# Fitting a minibinder to a bacterial corrinoid adenosyltransferase

A glutamate stands out at this site on a bacterial corrinoid adenosyltransferase, its negative charge set beside a largely hydrophobic patch. The binder modelled against it was a helical miniprotein of 75 residues. All structures and outcomes here are computed predictions, untested at the bench.

Target sequence: MNIYTKTGDKGTTSLVGGARVSKDDPKVNAYGNVDELISHIALLRADAFGAPLHENLRRIQANLMLVAAHLAADDHGAKKLKPFDQAETEFLEKQIDLMVSELPEQTAFILPERPRVAAECHIARTICRRAERSCIALMTEPRIDISVKYLNRLSDYLFVYARYLAMINGVADDFWQQ

Starting binder: QNAQEAYQYLQENYLEEAEEIIDAYDEYKAAVKAGDTEKAEEIKQYLYDKYFSGIEDVSKDAAIRALSMFKVANR

Backbone model:
């Protein structure tokens, strides 16, 4: 198959499973939002290299590939997909709790400048929230519900991870310069 | 030395002892939370002497921050 097939030039595309739909179909929109999220997680992963929990970002990308497939699947395609494992959502919850246990209580003392990698993490978080919103119209089946729950928890994870990245970068900078 | 360099040192040299190190660090945190300043300082000094003697120019406060990062990376 060539990289381009021209079958999409009329504003249609194929779902996972082969059904042809408009490119503005809610399944296609949801898939596109998760695909965008995967790309921003890739950027975050590149720039967070060496930070604690960096390896979680690869796991998140792999999970999002499966979530995207489920969102873009017709009934035929869905039967061929690996089910999304709720344990992956529970993993995010455990990692959130771990990070929270090490984050300081909020203070209004001195606020370090937000590091670039924390801002990237917040961008990914907001894109994740948009992806979740685009799935609301699709929440008619347990496989979609479990995928949306993962996106919801992932936005929480990215919020906490952004705080964590700022803390480890801001704490180091503030301590050294003082 | 900053906390990130000390954290990397722990990752390179003490991964096999991570559970023991994290448990002792959690005892330190519990002492701090309880307001037991004497116990907290004792545990901090123990961790500093045992796990950071191989790296120069790391303060005890930076070592504690590195242990926090090490816990998150390995728990």
């Amino acid at each position: 198959m060539n990289i381009y097939t021209k079958t999409g030039d009329k504003g249609t595309t194929s779902l996972v499973g082969g059904a042809r739909v408009s490119k503005d179909d809610p399944k296609v929109n949801a898939y596109g939002n998760v695909d965008e999220l995967i790309s921003h997680i890739a950027l975050l992963r590149a720039d967070a290299f060496g930070a604690p929990l960096h390896e979680n970002l690869r796991r998140i990308q792999a999970n999002l590939m499966l979530v995207a497939a489920h969102l873009a699947a017709d009934d035929h395609g869905a039967k061929k997909l690996k089910p999304f494992d709720q344990a992956e959502t529970e993993f995010l919850e455990k990692q959130i709790d771990l990070m929270v246990s090490e984050l300081p209580e909020q203070t209004a003392f001195i606020l370090p400048e937000r590091p670039r990698v924390a801002a990237e993490c917040h961008i990914a978080r907001t894109i994740c929230r948009r992806a979740e919103r685009s799935c609301i119209a699709l929440m008619t089946e347990p496989r979609i519900d479990i995928s949306v729950k993962y996106l919801n928890r992932l936005s929480d994870y990215l919020f906490v991870y952004a705080r964590y990245l700022a803390m480890i970068n801001g704490v180091a900078d503030d301590f050294w310069q003082q | 030395q900053n906390a990130q360099e000390a954290y990397q040192y722990l990752q390179e040299n003490y991964l096999e002892e991570a559970e023991e190190i994290i448990d002792a660090y959690d005892e330190y945190k519990a002492a701090v939370k309880a307001g037991d300043t004497e116990k907290a300082e004792e545990i901090k000094q123990y961790l500093y002497d045992k796990y950071f003697s191989g790296i120069e120019d790391v303060s005890k406060d930076a070592a504690i921050r590195a242990l926090s990062m090490f816990k998150v990376a390995n728990r």

That glutamate, target Glu102, began with hydrogen bonds from binder Tyr25 and Ser68 and salt bridges from Lys29 and Lys71. Nearby, binder Met69 and Val72 lay against the hydrophobic patch. Every change below is in the binder, and each mutant was built from and compared with the reference, meaning the best design up to that point.

## 1. Gln1Asn + Lys50Glu + Lys60Ala + Ala62Asp

Think of this set as roughly neutral for predicted binding. Positions 50, 60 and 62 had no lasting contact with the target before or after, and Asn1 only grazed target Ile168. The charges probably shifted too far from the interface to matter, and the starting design remained the reference.

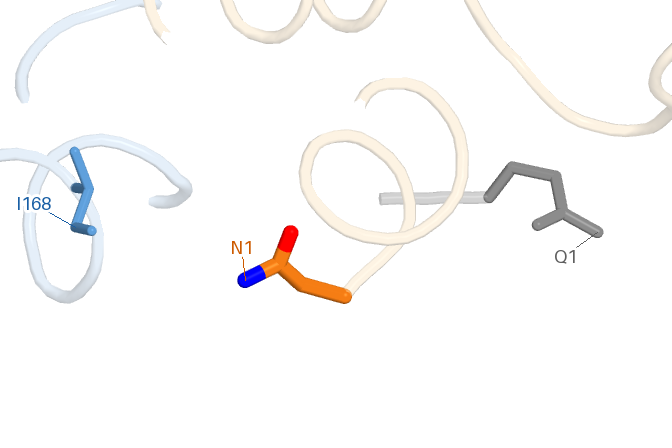
Gln1Asn near target Ile168, with the old binder laid onto the new pose, the old side chain in gray, the new in orange and the target residue in blue. In every panel, a dashed line is a polar contact in that particular model; the discussion ignores those that don't recur across predictions.

## 2. Gln4Met + Tyr7Trp + Asp57Gly + Arg65Asn

The predicted effect on binding was favorable. In helix 1, Gln4 had only brushed target Asn169, whereas Met4 reached Phe175, an aromatic partner well suited to its sulfur-containing chain. Trp7 kept target Pro52 and added Gly50, Asn65 still met target Val171, and loop position 57 stayed off the interface. Met4 is a plausible contributor, though no change was isolated. All four entered the new reference.

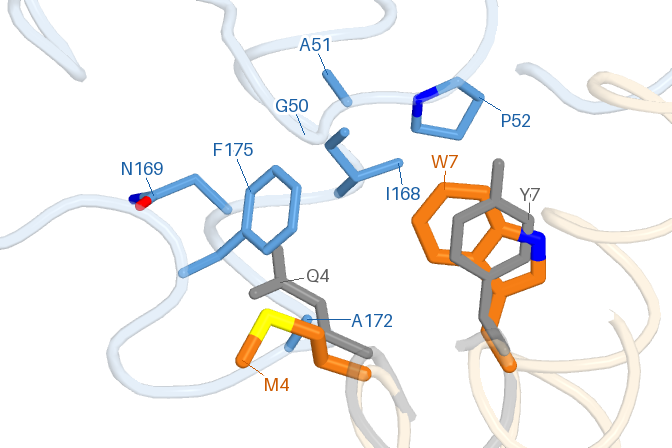
Tyr7Trp and Gln4Met with target Gly50, Pro52, Asn169 and Phe175.

## 3. Ala3Tyr + Asn65Arg

I flagged this pair as probably looser than the reference in the prediction. Ala3 had skimmed target Val171, while Tyr3 lay against Ile168, Val171 and Ala172 and hydrogen-bonded to the backbone of Ile168 and Ala172. Arg65 kept the Val171 contact. These richer contacts do not explain the setback, and the pair was dropped.

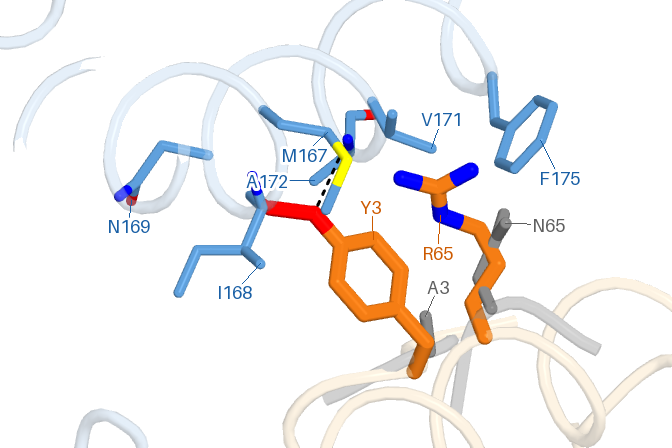
Ala3Tyr and Asn65Arg with target Ile168, Val171 and Ala172.

## 4. Gln1Leu

The computed verdict on Gln1Leu was stabilizing for binding. Gln1 had grazed target Asp173, and Leu1 held no steady contact, so the benefit looks indirect. Binder Asn2 gained a hydrogen bond to the backbone of target Ala172, Ala3 settled against Val171, and Met4 against Ile168. The N-terminus may simply have seated better, and Leu1 was carried forward.

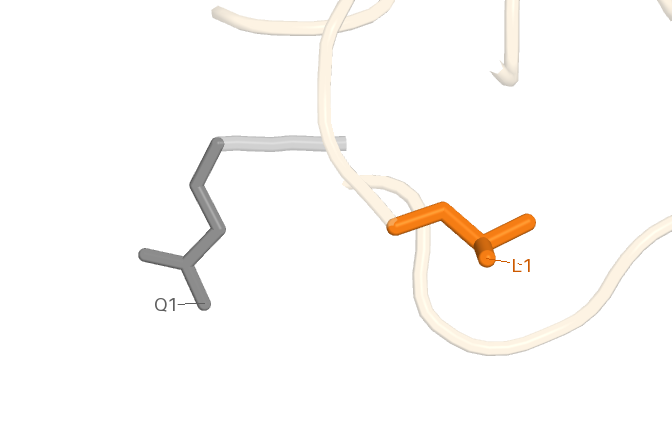
Gln1Leu, with the old binder laid onto the new pose and no target residue close enough to draw.

## 5. Trp7Ile + Met69Thr

Think of this pair as a large downgrade to predicted binding. Trp7 had covered target Ala51 and Pro52, while Met69, in helix 4, spanned Pro52 and Ile168. The mutant could not be placed reliably and was discarded. Shorter, beta-branched side chains may have left the proline poorly covered.

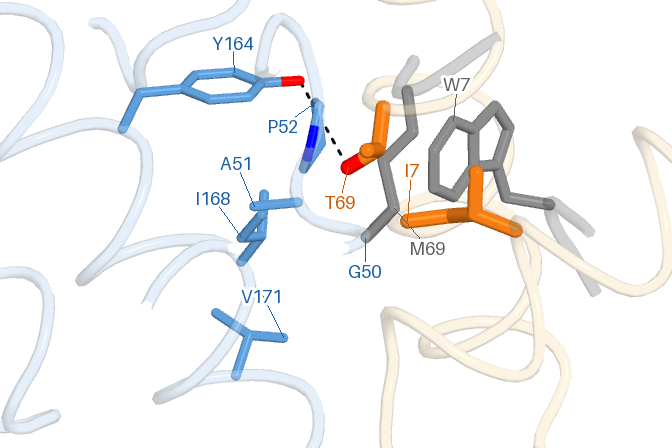
Met69Thr and Trp7Ile with target Ala51, Pro52 and Ile168.

## 6. Ala3Ser + Tyr25Met + Ser68Met + Lys71Glu

The modelled effect on binding was severely detrimental, leaving no convincing pose, so the reference stood. Tyr25 and Ser68 lost the hydroxyls that had bonded to target Glu102, and Lys71's salt bridge gave way to a like charge. Stripping the carboxylate of partners is the likely cause, although Ala3Ser also put a polar group where the binder had met target Val171.

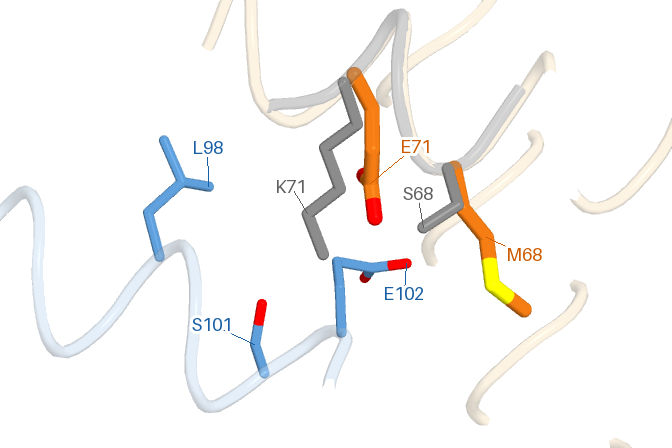
Ser68Met and Lys71Glu, laid onto the earlier pose, with target Leu98, Ser101 and Glu102.

## 7. Asn2Ser + Trp7Tyr + Ser68Ala + Met69Ile

This mutant was flagged as probably far looser than the reference in the model and was dropped. The original residues had engaged target Ala172, the Ala51–Pro52 loop, Glu102 and Ile168. With so much of the site affected and no dependable pose afterward, the loss could not be assigned to one change.

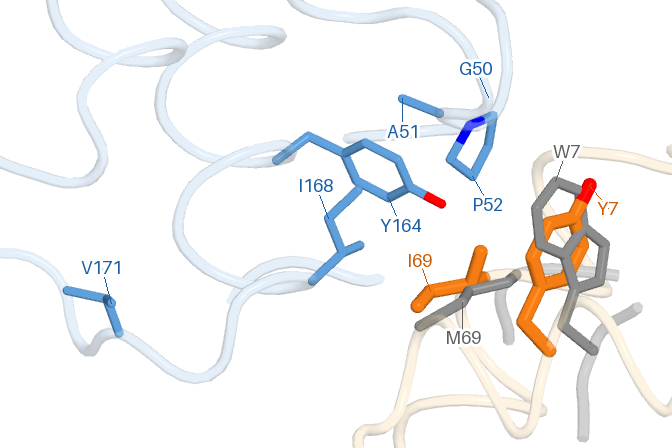
Met69Ile and Trp7Tyr with target Ala51, Pro52 and Ile168.

## 8. Ser68Ala + Met69Ile

The predicted verdict was strongly destabilizing for binding. This pair was enough to lose a reliable pose, even with Asn2 and Trp7 intact. Alanine cannot hydrogen-bond to target Glu102 as Ser68 did, and isoleucine may lack methionine's reach between target Pro52 and Ile168. Neither was kept.

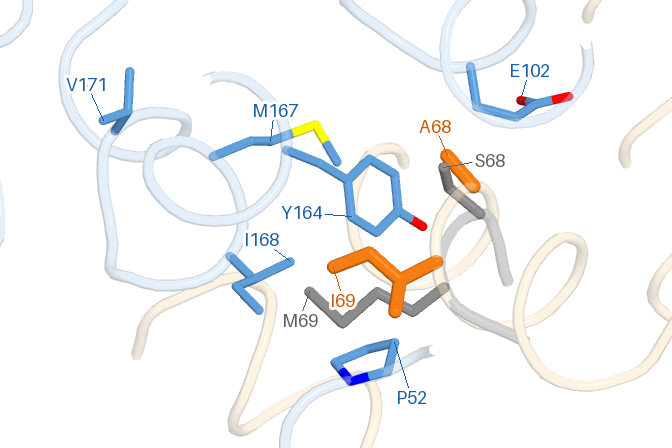
Met69Ile and Ser68Ala with target Pro52, Glu102 and Ile168.

## 9. Asn2Phe + Met69Thr

Think of these changes as a steep downgrade to expected binding. Thr69 still touched target Pro52 but no longer reached Ile168, and Phe2 lost Asn2's backbone hydrogen bond to target Ala172. Binder Ala3 and Met4 also came away from Val171 and Phe175, while Val72 gained Leu98. The grip on the target's C-terminal stretch appears to have suffered, and the reference was retained.

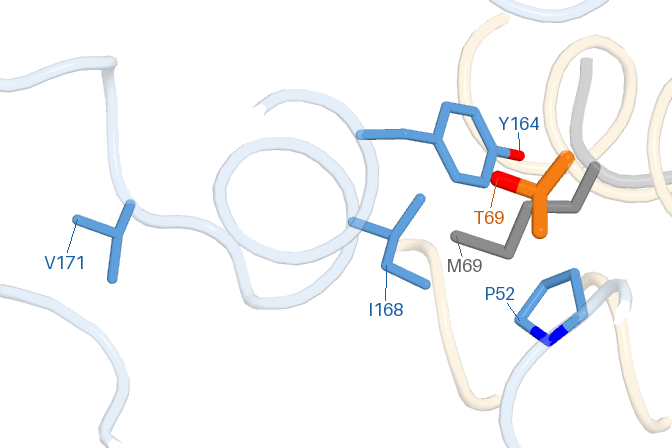
Met69Thr with target Pro52, Tyr164, Ile168 and Val171.

## 10. Ala3Met + Val72Ala

The effect on predicted binding was highly detrimental. Val72 had nestled among target Leu53, Glu102 and Tyr164, and Ala3 against Val171. Alanine at 72 probably left a gap, while methionine at 3 may have added crowding. No trustworthy pose emerged to separate these ideas, and both changes were dropped.

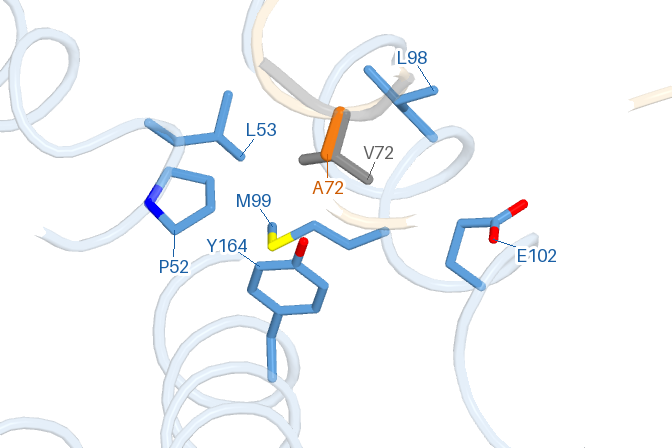
Val72Ala, laid onto the earlier pose, with target Leu53, Leu98, Glu102 and Tyr164.

## 11. Asn2Ile + Tyr25Arg + Lys29Asn + Lys71Tyr

I flagged this set as predicted to be much looser than the reference. It removed both lysines that had paired with target Glu102, along with the hydrogen-bonding side chains of Tyr25 and Asn2. The new positive charge at 25 apparently could not compensate. The mutant found no settled position and was set aside.

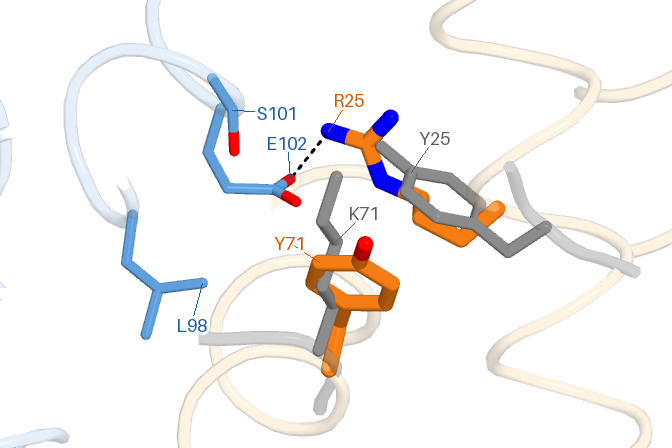
Lys71Tyr and Tyr25Arg with target Leu98, Ser101 and Glu102.

## 12. Trp7Tyr + Asp26Glu

Here the computed verdict was stabilizing for binding, and the pair entered the reference. Tyr7 gave up target Ala51 but kept Pro52, so tryptophan's larger ring seemed dispensable. Glu26, in helix 2, still placed a negative charge near target Glu102, offering no clear relief from repulsion. Binder Lys29 gained close packing with Glu102, and Ala73 with Pro52, suggesting a snugger fit that either change could have caused.

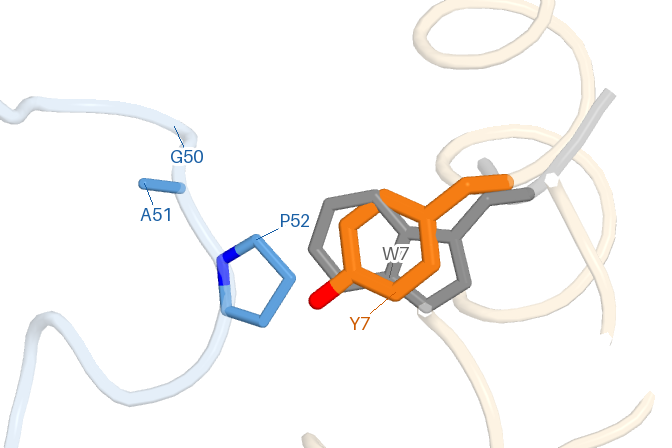
Trp7Tyr with target Gly50, Ala51 and Pro52.

## 13. Ala3Glu + Tyr7Val + Met69Val + Lys71Arg

Think of this combination as a major downgrade to modelled binding, with no credible pose and nothing carried forward. The valines shortened two side chains that had rested on target Pro52, and Glu3 brought charge to a position facing Val171. Arginine preserved Lys71's charge, though perhaps not its fit with target Leu98, Ser101 and Glu102. Any of these could have contributed.

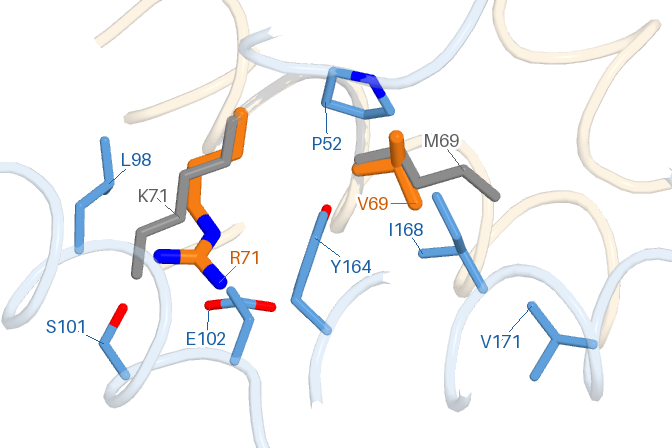
Met69Val and Lys71Arg, laid onto the earlier pose, with target Pro52, Leu98, Glu102 and Ile168.

## 14. Val72Glu

The predicted effect of Val72Glu on binding was sharply detrimental. Valine had been surrounded by target Leu53, Leu98, Glu102 and Tyr164. Glutamate would presumably bury a charge among nonpolar groups and next to another carboxylate. This change alone cost the binder its reliable placement, so Val72 stayed.

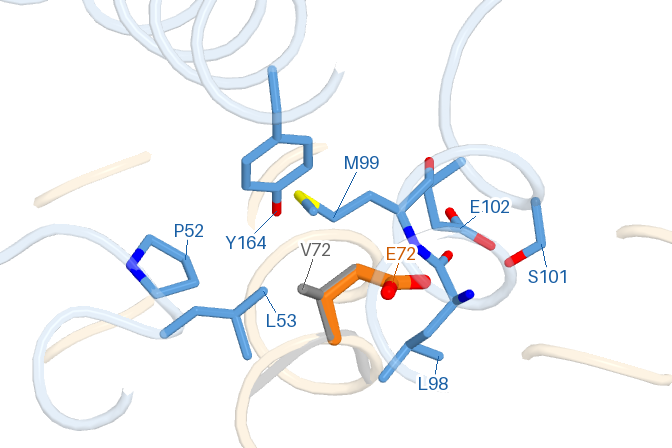
Val72Glu, laid onto the earlier pose, with target Leu53, Leu98, Glu102 and Tyr164.

## 15. Ala3Glu + Lys71Ser

This pair was flagged as probably far looser in the prediction and was not kept. Ser71 only grazed target Leu98, losing lysine's salt bridge to Glu102 and hydrogen bond to Ser101. Glu3 left target Val171, while binder Asn2 and Met4 lost Ala172 and Phe175. Both regions were disturbed, so the blame may be shared.

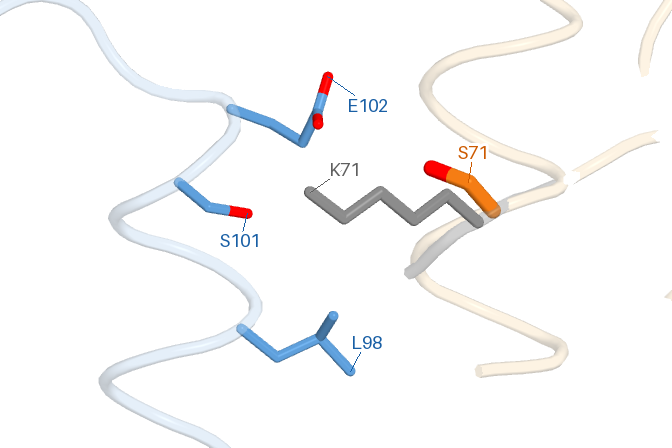
Lys71Ser with target Leu98, Ser101 and Glu102.

## 16. Ser68Val

The modelled verdict on Ser68Val was heavily destabilizing for binding, with no well-defined pose. Valine removed the hydroxyl that had bonded to target Glu102 and added nonpolar bulk. Because the alanine and methionine mutants also fared badly, albeit alongside other changes, the missing hydrogen bond is the simplest explanation. Ser68 was retained.

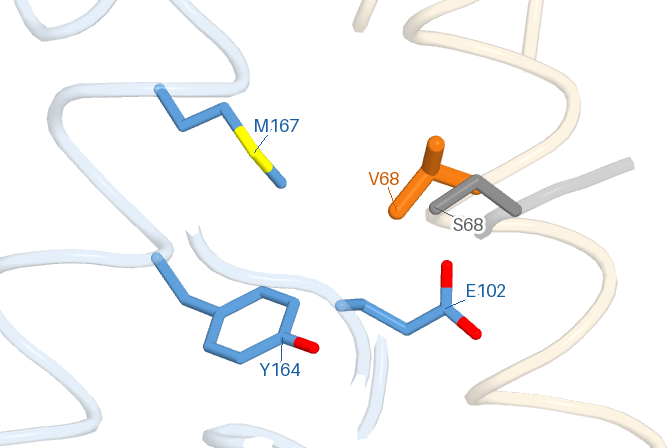
Ser68Val with target Glu102, Tyr164 and Met167.

## 17. Asn2Ser + Met4Leu + Lys29Glu + Met69Ile

Think of this set as a severe downgrade to predicted binding. Lys29 had bonded to the backbone of target Ser101 and paired with Glu102, so reversing its charge probably introduced repulsion. The other changes affected residues touching target Ala172, Phe175, Trp176, Pro52 and Ile168. The pose was too uncertain to say more, and the reference stood.

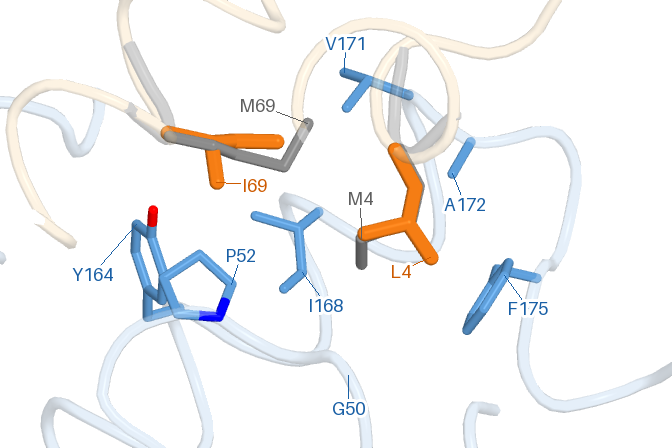
Met4Leu and Met69Ile, laid onto the earlier pose, with target Pro52, Ile168 and Phe175.

## 18. Tyr7Thr + Lys29Arg

The computed effect on binding was strongly detrimental, and the mutant, lacking a dependable pose, was dropped. Threonine removed the ring that had rested on target Pro52, echoing the isoleucine and valine mutants at position 7. Arginine kept the charge facing target Glu102, but its different shape may also have mattered.

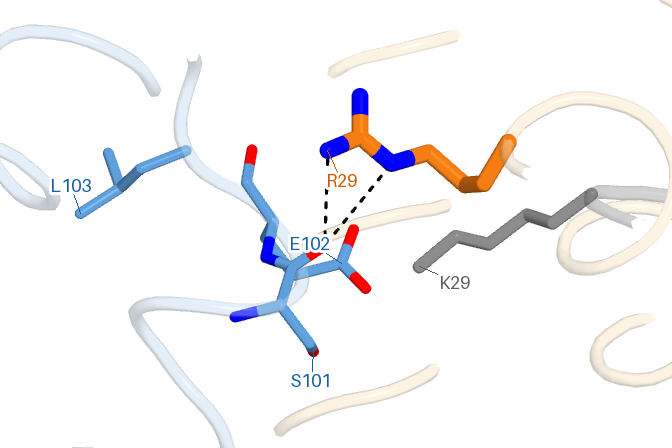
Lys29Arg with target Ser101, Glu102 and Leu103.

## The resulting design and what the target wants

Mutant 12 was the best overall, predicted to bind far better than the start and with a confidently modelled interface. Its net changes were Gln1Leu + Gln4Met + Asp26Glu + Asp57Gly + Arg65Asn.

Final binder: LNAMEAYQYLQENYLEEAEEIIDAYEEYKAAVKAGDTEKAEEIKQYLYDKYFSGIEGVSKDAAINALSMFKVANR

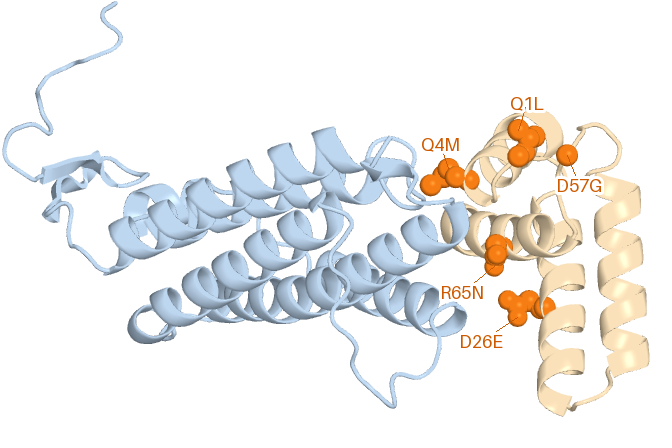
The final complex, with the target in pale blue, the binder in pale orange and side chains that differ from the start as orange spheres.

The predictions favor surrounding target Glu102 with complementary groups: hydroxyls from binder Tyr25 and Ser68, and positive charges from Lys29 and Lys71. Beside that network, they favor a compact hydrophobic valine at 72, a long, flexible methionine at 69 spanning target Pro52 and Ile168, and an aromatic ring at 7, either tyrosine or tryptophan. Of these positions, only 68 and 72 were changed alone, so the other preferences are less certain.

Along the target's C-terminal stretch, the favored binder has Asn2 bonding to the backbone of Ala172, a small Ala3 against Val171, and Met4 against Phe175 and Trp176, with Leu1 apparently helping indirectly. The predictions argue against acids at binder positions 3, 29, 71 and 72, beta-branched residues at 7 and 69, and any loss of the hydroxyl at 68.